How can a small protein fit a surface that mixes exposed strand backbone, oily side chains and charged groups? Each asks for different chemistry, and one fold has to present it all. Our target is the probable septum site-determining protein MinC from Clostridia, and our binder is a 92-residue minibinder.

Target sequence: MASEIICIKGIKNGLLICLDSSRDIEELKANLKAKIESAKGFFSGARFAFHFSAQPLSSSEQQELRQICCQHGLIPDDNIQMPQRTSPSSGIKHTSQAIPVSRGVLEEEMEQATMLVEHSVRSGQKVQFDGNVVILGDVNPGAEIIASGHIVVMGSLRGIAHAGLGGFEEATIMAYNLQPTQLRIANKIARAPEQELRRRSYPEIAYISHGQIVIERYRPSRPLAKSG

Starting binder: HKKKKIAIVEFIFEGKEFEIKAPVDEDNNIEIYDDDGELYELKAVAVFYDKNGNKYIIGIALNEETYRALVIIKKNGKEVFKRKIFYLVEEQ

Predicted starting complex, target first:
């Protein structure tokens, strides 16, 4: 990253405001004020701490900078720190006895059939199935997967996927690398421009929330929002 | 003379459709980390008021490597909406 006079890092518990302490105090003050103002109050009420790149500024200088932040509704909190990168962890854990699925529930909720495709789907190929589809491989650009139920890609999904054909709005699309050219769930559509593949360290799930296709990291300890 | 990239971020909030255009090529050095540690850069902020005078601030932060937008909405200073969605890029 190019070095900057001021960088604001918004994290879970507040802002870490990074300053190039080799710069003149008046330059720091002017740039800090301008950067906070460019956010048009988005950070008002947030807690913050400073991080200096080199020698600490004098106490007087630090107070001047702190005053600028406070005038814009920020709240000093010297406990703000960059979180360390860690393995995926569930922020909320509830462990309980497994609840067996009752026979009556299974009889009322007919499970859809699942097609297992044990190979990648190449450009120009189309997989369509009345039920769920699981791909053990990649779905390349120009390929299309259509399912009346859920779609799971155990690889990179770079083509088109349409889950919930026929109006099943609780259908989901999951992939290790979710980089589609287009997704559809029931009658909702989402697109991304074609770009180079980038690896992710975790699988993602797409589903309908508030009338729109949204994307989240898939967390096995979290119940999926589905019915059926 | 140089082409500029504009992100088109479309979403629905409280039953209303929004389209926010955000410049992609400008680097504001305002970083937002999501709950998974993914880095987004704040690219646009829009402000509006409802008929009751409530102030809404919409922040659009982009991850240009993955074409995901983190949409954050604050109502009267309180976060009421946070969603990760796809966005499209147009060149002008």
């Amino acid at each position: 990253m190019a070095s900057e006079i001021i960088c604001i890092k918004g994290i879970k518990n507040g802002l870490l405001i990074c300053l190039d302490s080799s710069r003149d105090i008046e330059e720091l003050k002017a740039n800090l004020k301008a950067k906070i103002e460019s956010a048009k109050g988005f950070f008002s009420g947030a807690r913050f701490a400073f991080h200096f790149s080199a020698q600490p500024l004098s106490s007087s200088e630090q107070q001047e900078l702190r005053q600028i932040c406070c005038q814009h509704g920020l709240i000093p909190d010297d406990n703000i720190q960059m979180p360390q990168r860690t393995s995926p962890s569930s922020g909320i854990k509830h462990t309980s006895q497994a609840i067996p699925v009752s026979r009556g529930v299974l009889e009322e909720e007919m499970e859809q059939a699942t097609m297992l495709v044990e190979h990648s789907v190449r450009s120009g190929q189309k997989v369509q199935f009345d039920g769920n589809v699981v791909i053990l491989g990649d779905v390349n650009p120009g390929a299309e997967i259509i399912a009346s139920g859920h779609i799971v890609v155990m690889g990179s999904l770079r083509g088109i996927a349409h889950a919930g054909l026929g109006g099943f709005e609780e259908a989901t699309i999951m992939a290790y690398n979710l980089q589609p050219t287009q997704l559809r769930i029931a009658n909702k559509i989402a697109r991304a421009p074609e770009q180079e593949l980038r690896r992710r360290s975790y699988p993602e799930i797409a589903y309908i929330s508030h009338g729109q296709i949204v994307i989240e990291r898939y967390r096995p300890s979290r119940p999926l929002a589905k019915s059926g | 003379h140089k082409k500029k990239k504009i992100a088109i971020v479309e979403f629905i909030f409280e039953g209303k459709e929004f389209e926010i255009k955000a410049p992609v090529d400008e680097d504001n050095n305002i970083e937002i980390y999501d709950d998974d540690g993914e880095l987004y850069e704040l690219k646009a902020v829009a402000v509006f008021y409802d008929k009751n005078g409530n102030k809404y601030i919409i922040g659009i932060a982009l991850n240009e490597e993955t074409y995901r937008a983190l949409v954050i909405i604050k109502k009267n200073g309180k976060e009421v909406f946070k969603r990760k969605i796809f966005y499209l890029v147009e060149e002008q």

All structures and binding effects here are computed rather than measured, and may be mistaken. Each step mutates the baseline, the best binder so far.

Problem: Binder strand residue I32 rests against target F43, and loop residue E65 forms a salt bridge with target R198. Hypothetically, would I32F with E65D make binding worse or better?

Solution: Far worse, by prediction, so the baseline stays. No reliable complex emerges. Phenylalanine may crowd the interface, or the shorter aspartate may miss its partner, but we cannot separate the two.

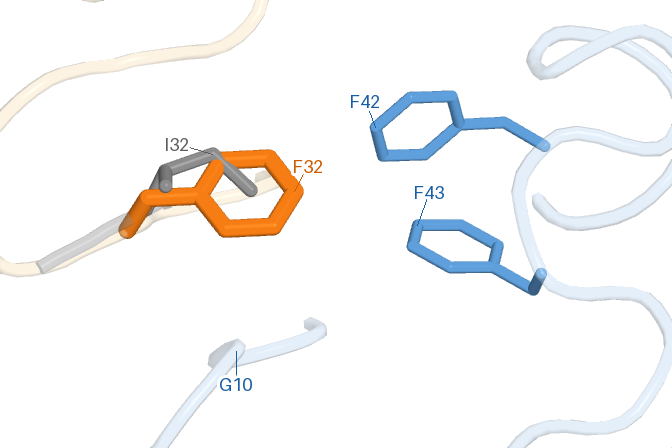
I32F near target G10, F42 and F43, with the old side chain gray, the new one orange and target residues blue. Each close-up shows one of several predicted models, with close polar atoms joined by dashes; the discussion ignores those that don't recur across predictions.

Problem: On the binder's strands, K4 has no lasting target contact, G59 grazes target F42, and R83 hydrogen-bonds to target H210 and touches V214. Can you tell whether K4R, G59E and R83G together damage the interface?

Solution: Yes, predicted binding suffers, and we discard them. R4 still makes no steady contact, E59 presses against target F42, and G83 only brushes V214. A carboxylate beside an oily ring may be costly, though no mutation is tested alone.

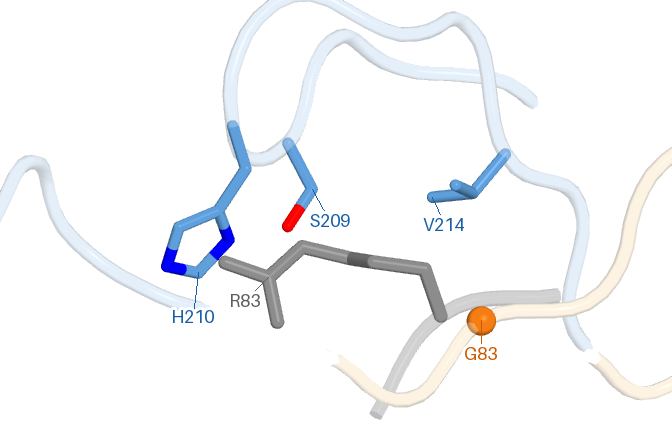
R83G near target S209, H210 and V214.

Problem: Binder I30 contacts target I8, K35 and F43. Its strand neighbor E31 pairs backbones with target I8 and G10, touches C7 and salt-bridges K9, while binder E41 has no steady partner. Would I30V, E31L and E41L compromise the hold?

Solution: Yes, severely in the prediction, and the baseline stands. The binder cannot be placed with confidence. Shrinking a hydrophobic contact and removing the charge facing K9 could both contribute.

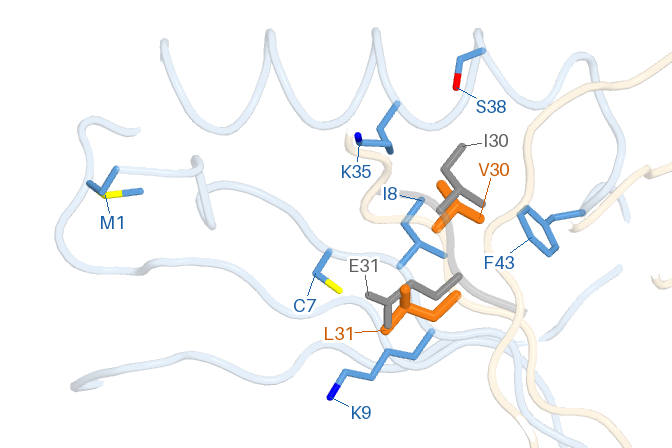
I30V and E31L near target C7, I8, K9, K35 and F43.

Problem: Consider that partnerless strand residue, E41, by itself. Would E41Q make binding worse or better?

Solution: Neither, as modelled, so we keep the baseline. Q41 also lacks a steady contact, suggesting that this charge matters little.

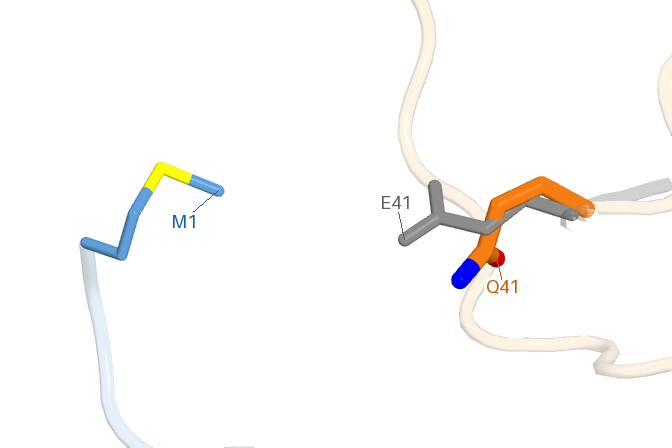
E41Q near target M1.

Problem: In a binder loop, E65 pairs with target R198 and T66 leans on R200. Do E65P and T66N damage the interface?

Solution: Yes, binding is predicted to suffer greatly, and neither is kept. There is no trustworthy complex to inspect. Proline removes the charge and restricts the backbone, which might distort the loop, but T66N may share the blame.

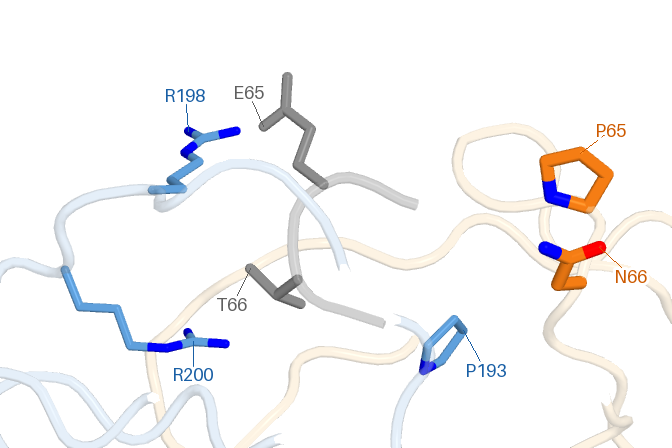
E65P and T66N, laid onto the earlier design's pose, near target P193, R198 and R200.

Problem: Binder strand residue R83 hydrogen-bonds to target H210 and lies against V214. Would R83P compromise the hold?

Solution: Unlikely; the hold is predicted to tighten, and this becomes the baseline. P83 only skims V214, while binder F81 now meets H210. Some contacts disappear, including the salt bridge from binder D36 to target R217. Proline may favor a useful local shape, but the contacts alone do not explain the gain.

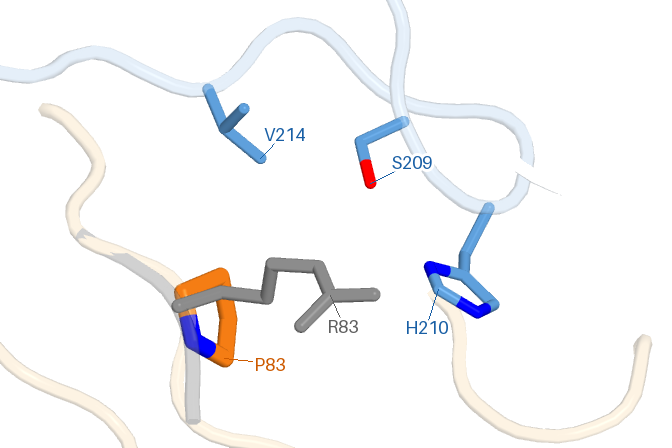
R83P near target S209, H210 and V214.

Problem: Binder I30 touches target I8, K35 and F43, and E31 engages C7 and K9. On another strand, binder F86 nestles among target L178, P180, L183, A192 and I215. Hypothetically, would I30T, E31I and F86W make binding worse or better?

Solution: Worse, by computation, so the baseline remains. T30 loses K35, and I31 keeps its backbone pairing but loses C7 and K9. W86 occupies much the same pocket, trading L178 for A190 and P193. The losses around binder positions 30 and 31 are a plausible cause, leaving tryptophan's own effect unknown.

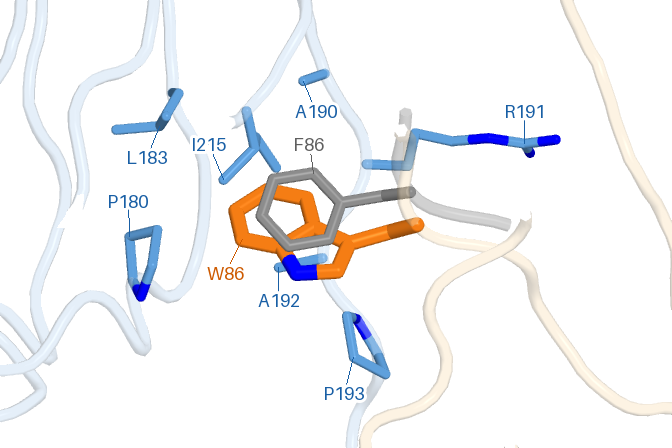
F86W among target P180, L183, A190, A192, P193 and I215.

Problem: Binder strand residue E38 hydrogen-bonds to target Y202. Can you tell whether E38Y damages the interface?

Solution: Yes, modelled binding suffers badly, so E38 stays. The binder adopts a different pose, in which Y38 has no steady partner. Perhaps a bulky neutral ring fits poorly where the carboxylate sat.

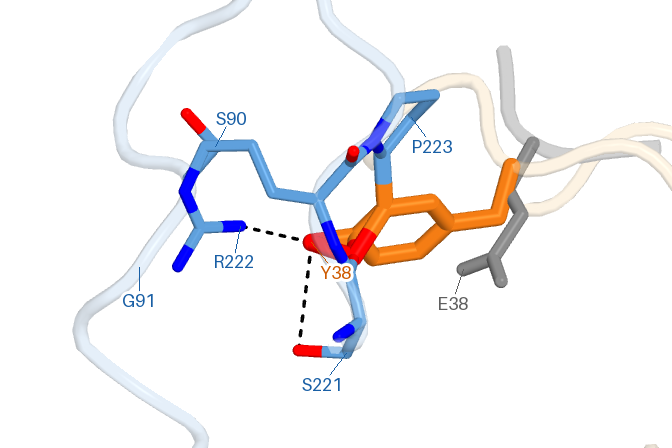
E38Y, with the old binder laid onto the new pose, near target S90, G91, S221, R222 and P223.

Problem: Binder loop residue N29 hydrogen-bonds to target E4, touches C7 and pairs backbones with I8, while P83 grazes target V214. Would N29G and P83G compromise the hold?

Solution: Unlikely; a tighter hold is expected, and both join the baseline. G29 retains the backbone pairing, and G83 still grazes V214. Binder E10 gains a salt bridge to target R191, and binder F11 and F81 reach Q212 and V214, respectively. Glycine's flexibility may let the neighbors settle, though neither mutation earns sole credit. Since G83 is tolerated here, the second step's loss more plausibly traces to G59E or K4R.

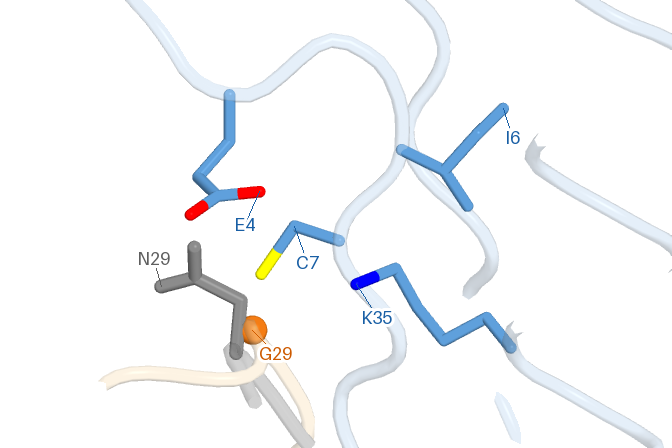
N29G near target E4, I6, C7 and K35.

Problem: In the binder's loops, N28 makes a backbone hydrogen bond to target K35, and D36 salt-bridges target R219. Would N28Y with D36N make binding worse or better?

Solution: Worse, in the prediction, and we drop both. Y28 keeps the backbone bond and adds contact with target S38. N36 touches R217 and hydrogen-bonds to R219, but a neutral amide probably suits these arginines less than a carboxylate does. A cost from Y28 remains possible.

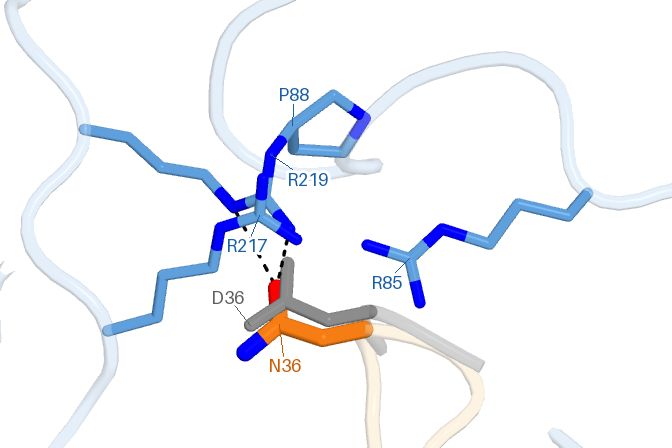
D36N near target R85, P88, R217 and R219.

Problem: Binder loop residue D25 has no lasting contact with the target. Does D25E damage the interface?

Solution: No, predicted binding holds about level, and the baseline is unchanged. E25 finds no partner either, and the contacts that shift elsewhere bring no evident net benefit.

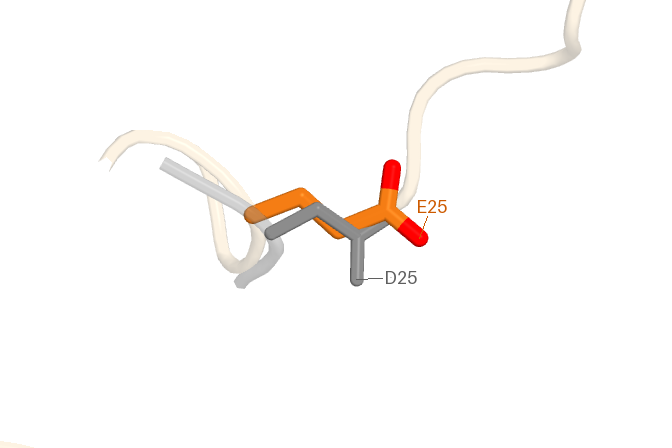
D25E, with no target residue close enough to draw.

Problem: Binder K2, in a loop, and A46, on a strand, lack steady target contacts, while strand residue I85 touches target Q212 and V214. Would K2S, A46E and I85L compromise the hold?

Solution: Unlikely; the computed hold tightens, and all three enter the baseline. S2 and E46 make no steady contact, L85 keeps only V214, and binder F86 gains target A190. Leucine may help seat that neighboring ring, or a more negative binder may suit this arginine-rich site. We cannot tell which mutation is responsible.

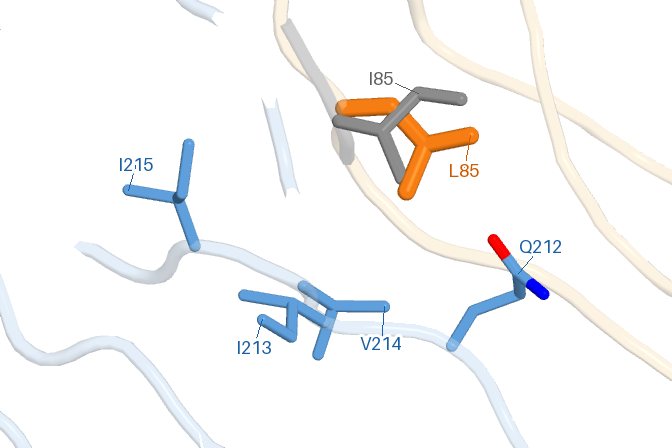
I85L near target Q212, I213, V214 and I215.

Problem: Binder E31 touches target C7, salt-bridges K9 and pairs backbones with I8 and G10. Hypothetically, would E31N alone make binding worse or better?

Solution: Worse, as modelled, so E31 stays. N31 preserves the backbone bonds but loses C7 and K9. Glutamate's reach and charge probably matter, which also fits the earlier variants carrying leucine or isoleucine here.

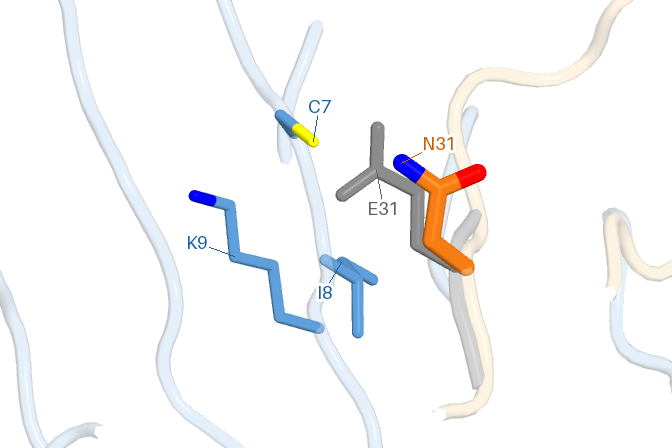
E31N near target C7, I8 and K9.

Problem: Binder strand residue I60 has no steady target partner. Can you tell whether I60V damages the interface?

Solution: No, binding is expected to stay about the same, and we retain the baseline. V60 likewise has no partner. The salt bridge from binder E10 to target R191 disappears, suggesting that it contributes little.

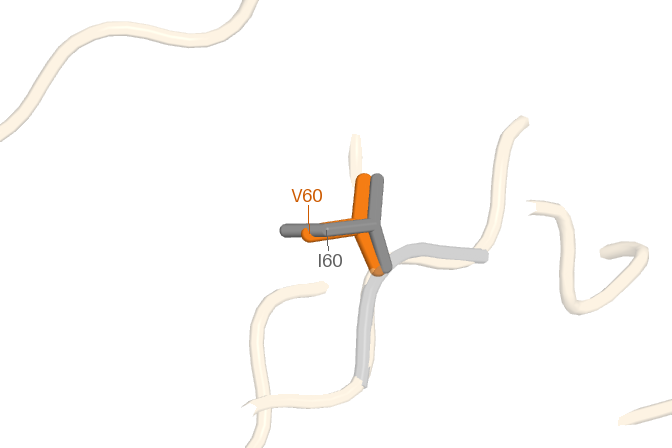
I60V, with no target residue near enough to show.

Problem: On the binder's strands, G37 and I60 make no lasting target contact, and E41 just brushes target M1. Would G37D, E41Q and I60V compromise the hold?

Solution: Unlikely; the predicted hold hardly changes, and the baseline stands. None of the new residues engages the target steadily, which probably explains the tolerance. Binder E10 again loses R191 without evident cost.

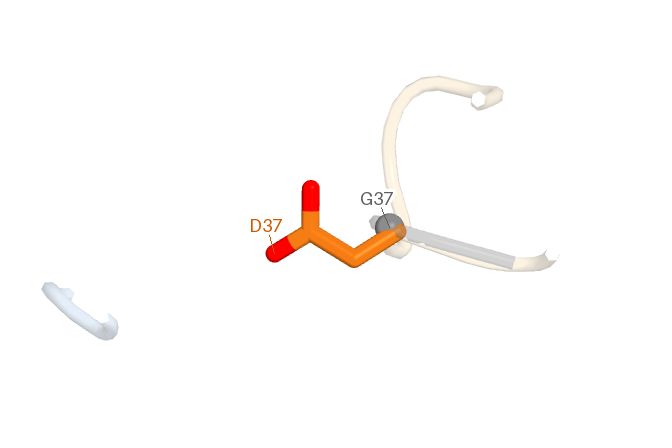
G37D, with no target residue within drawing range.

The best design overall carries K2S, N29G, A46E, R83G and I85L. It is predicted to bind far better than the start, with a confidently modelled interface.

Final binder: HSKKKIAIVEFIFEGKEFEIKAPVDEDNGIEIYDDDGELYELKAVEVFYDKNGNKYIIGIALNEETYRALVIIKKNGKEVFKGKLFYLVEEQ

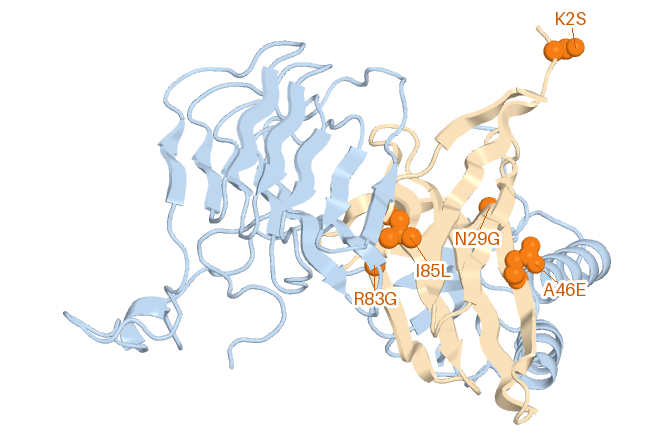
The whole final complex, with the target pale blue, the binder pale orange and side chains that differ from the start as orange spheres.

So what does this target want? The predictions favor backbone pairing at two places: binder positions 29, 31 and 33 with target I8 and G10, and binder K84 with target I215. Hydrophobic side chains accompany both. Binder I30, I32, L42, V45, I57 and I72 cover target F42 and F43, binder F81 and L85 meet V214, and binder F86 fills the pocket around P180, L183 and I215.

The predictions also favor carboxylates at binder position 31, facing target K9, and probably at 36, facing R219 and R222. At binder position 83, proline is preferred to arginine, and glycines at both 29 and 83 fare better still. They argue against replacing E31 with a neutral residue or putting tyrosine at 38. Less certainly, because those mutations come in groups, they disfavor extra bulk at 32, charge at 59 and changes to the loop at 65 and 66.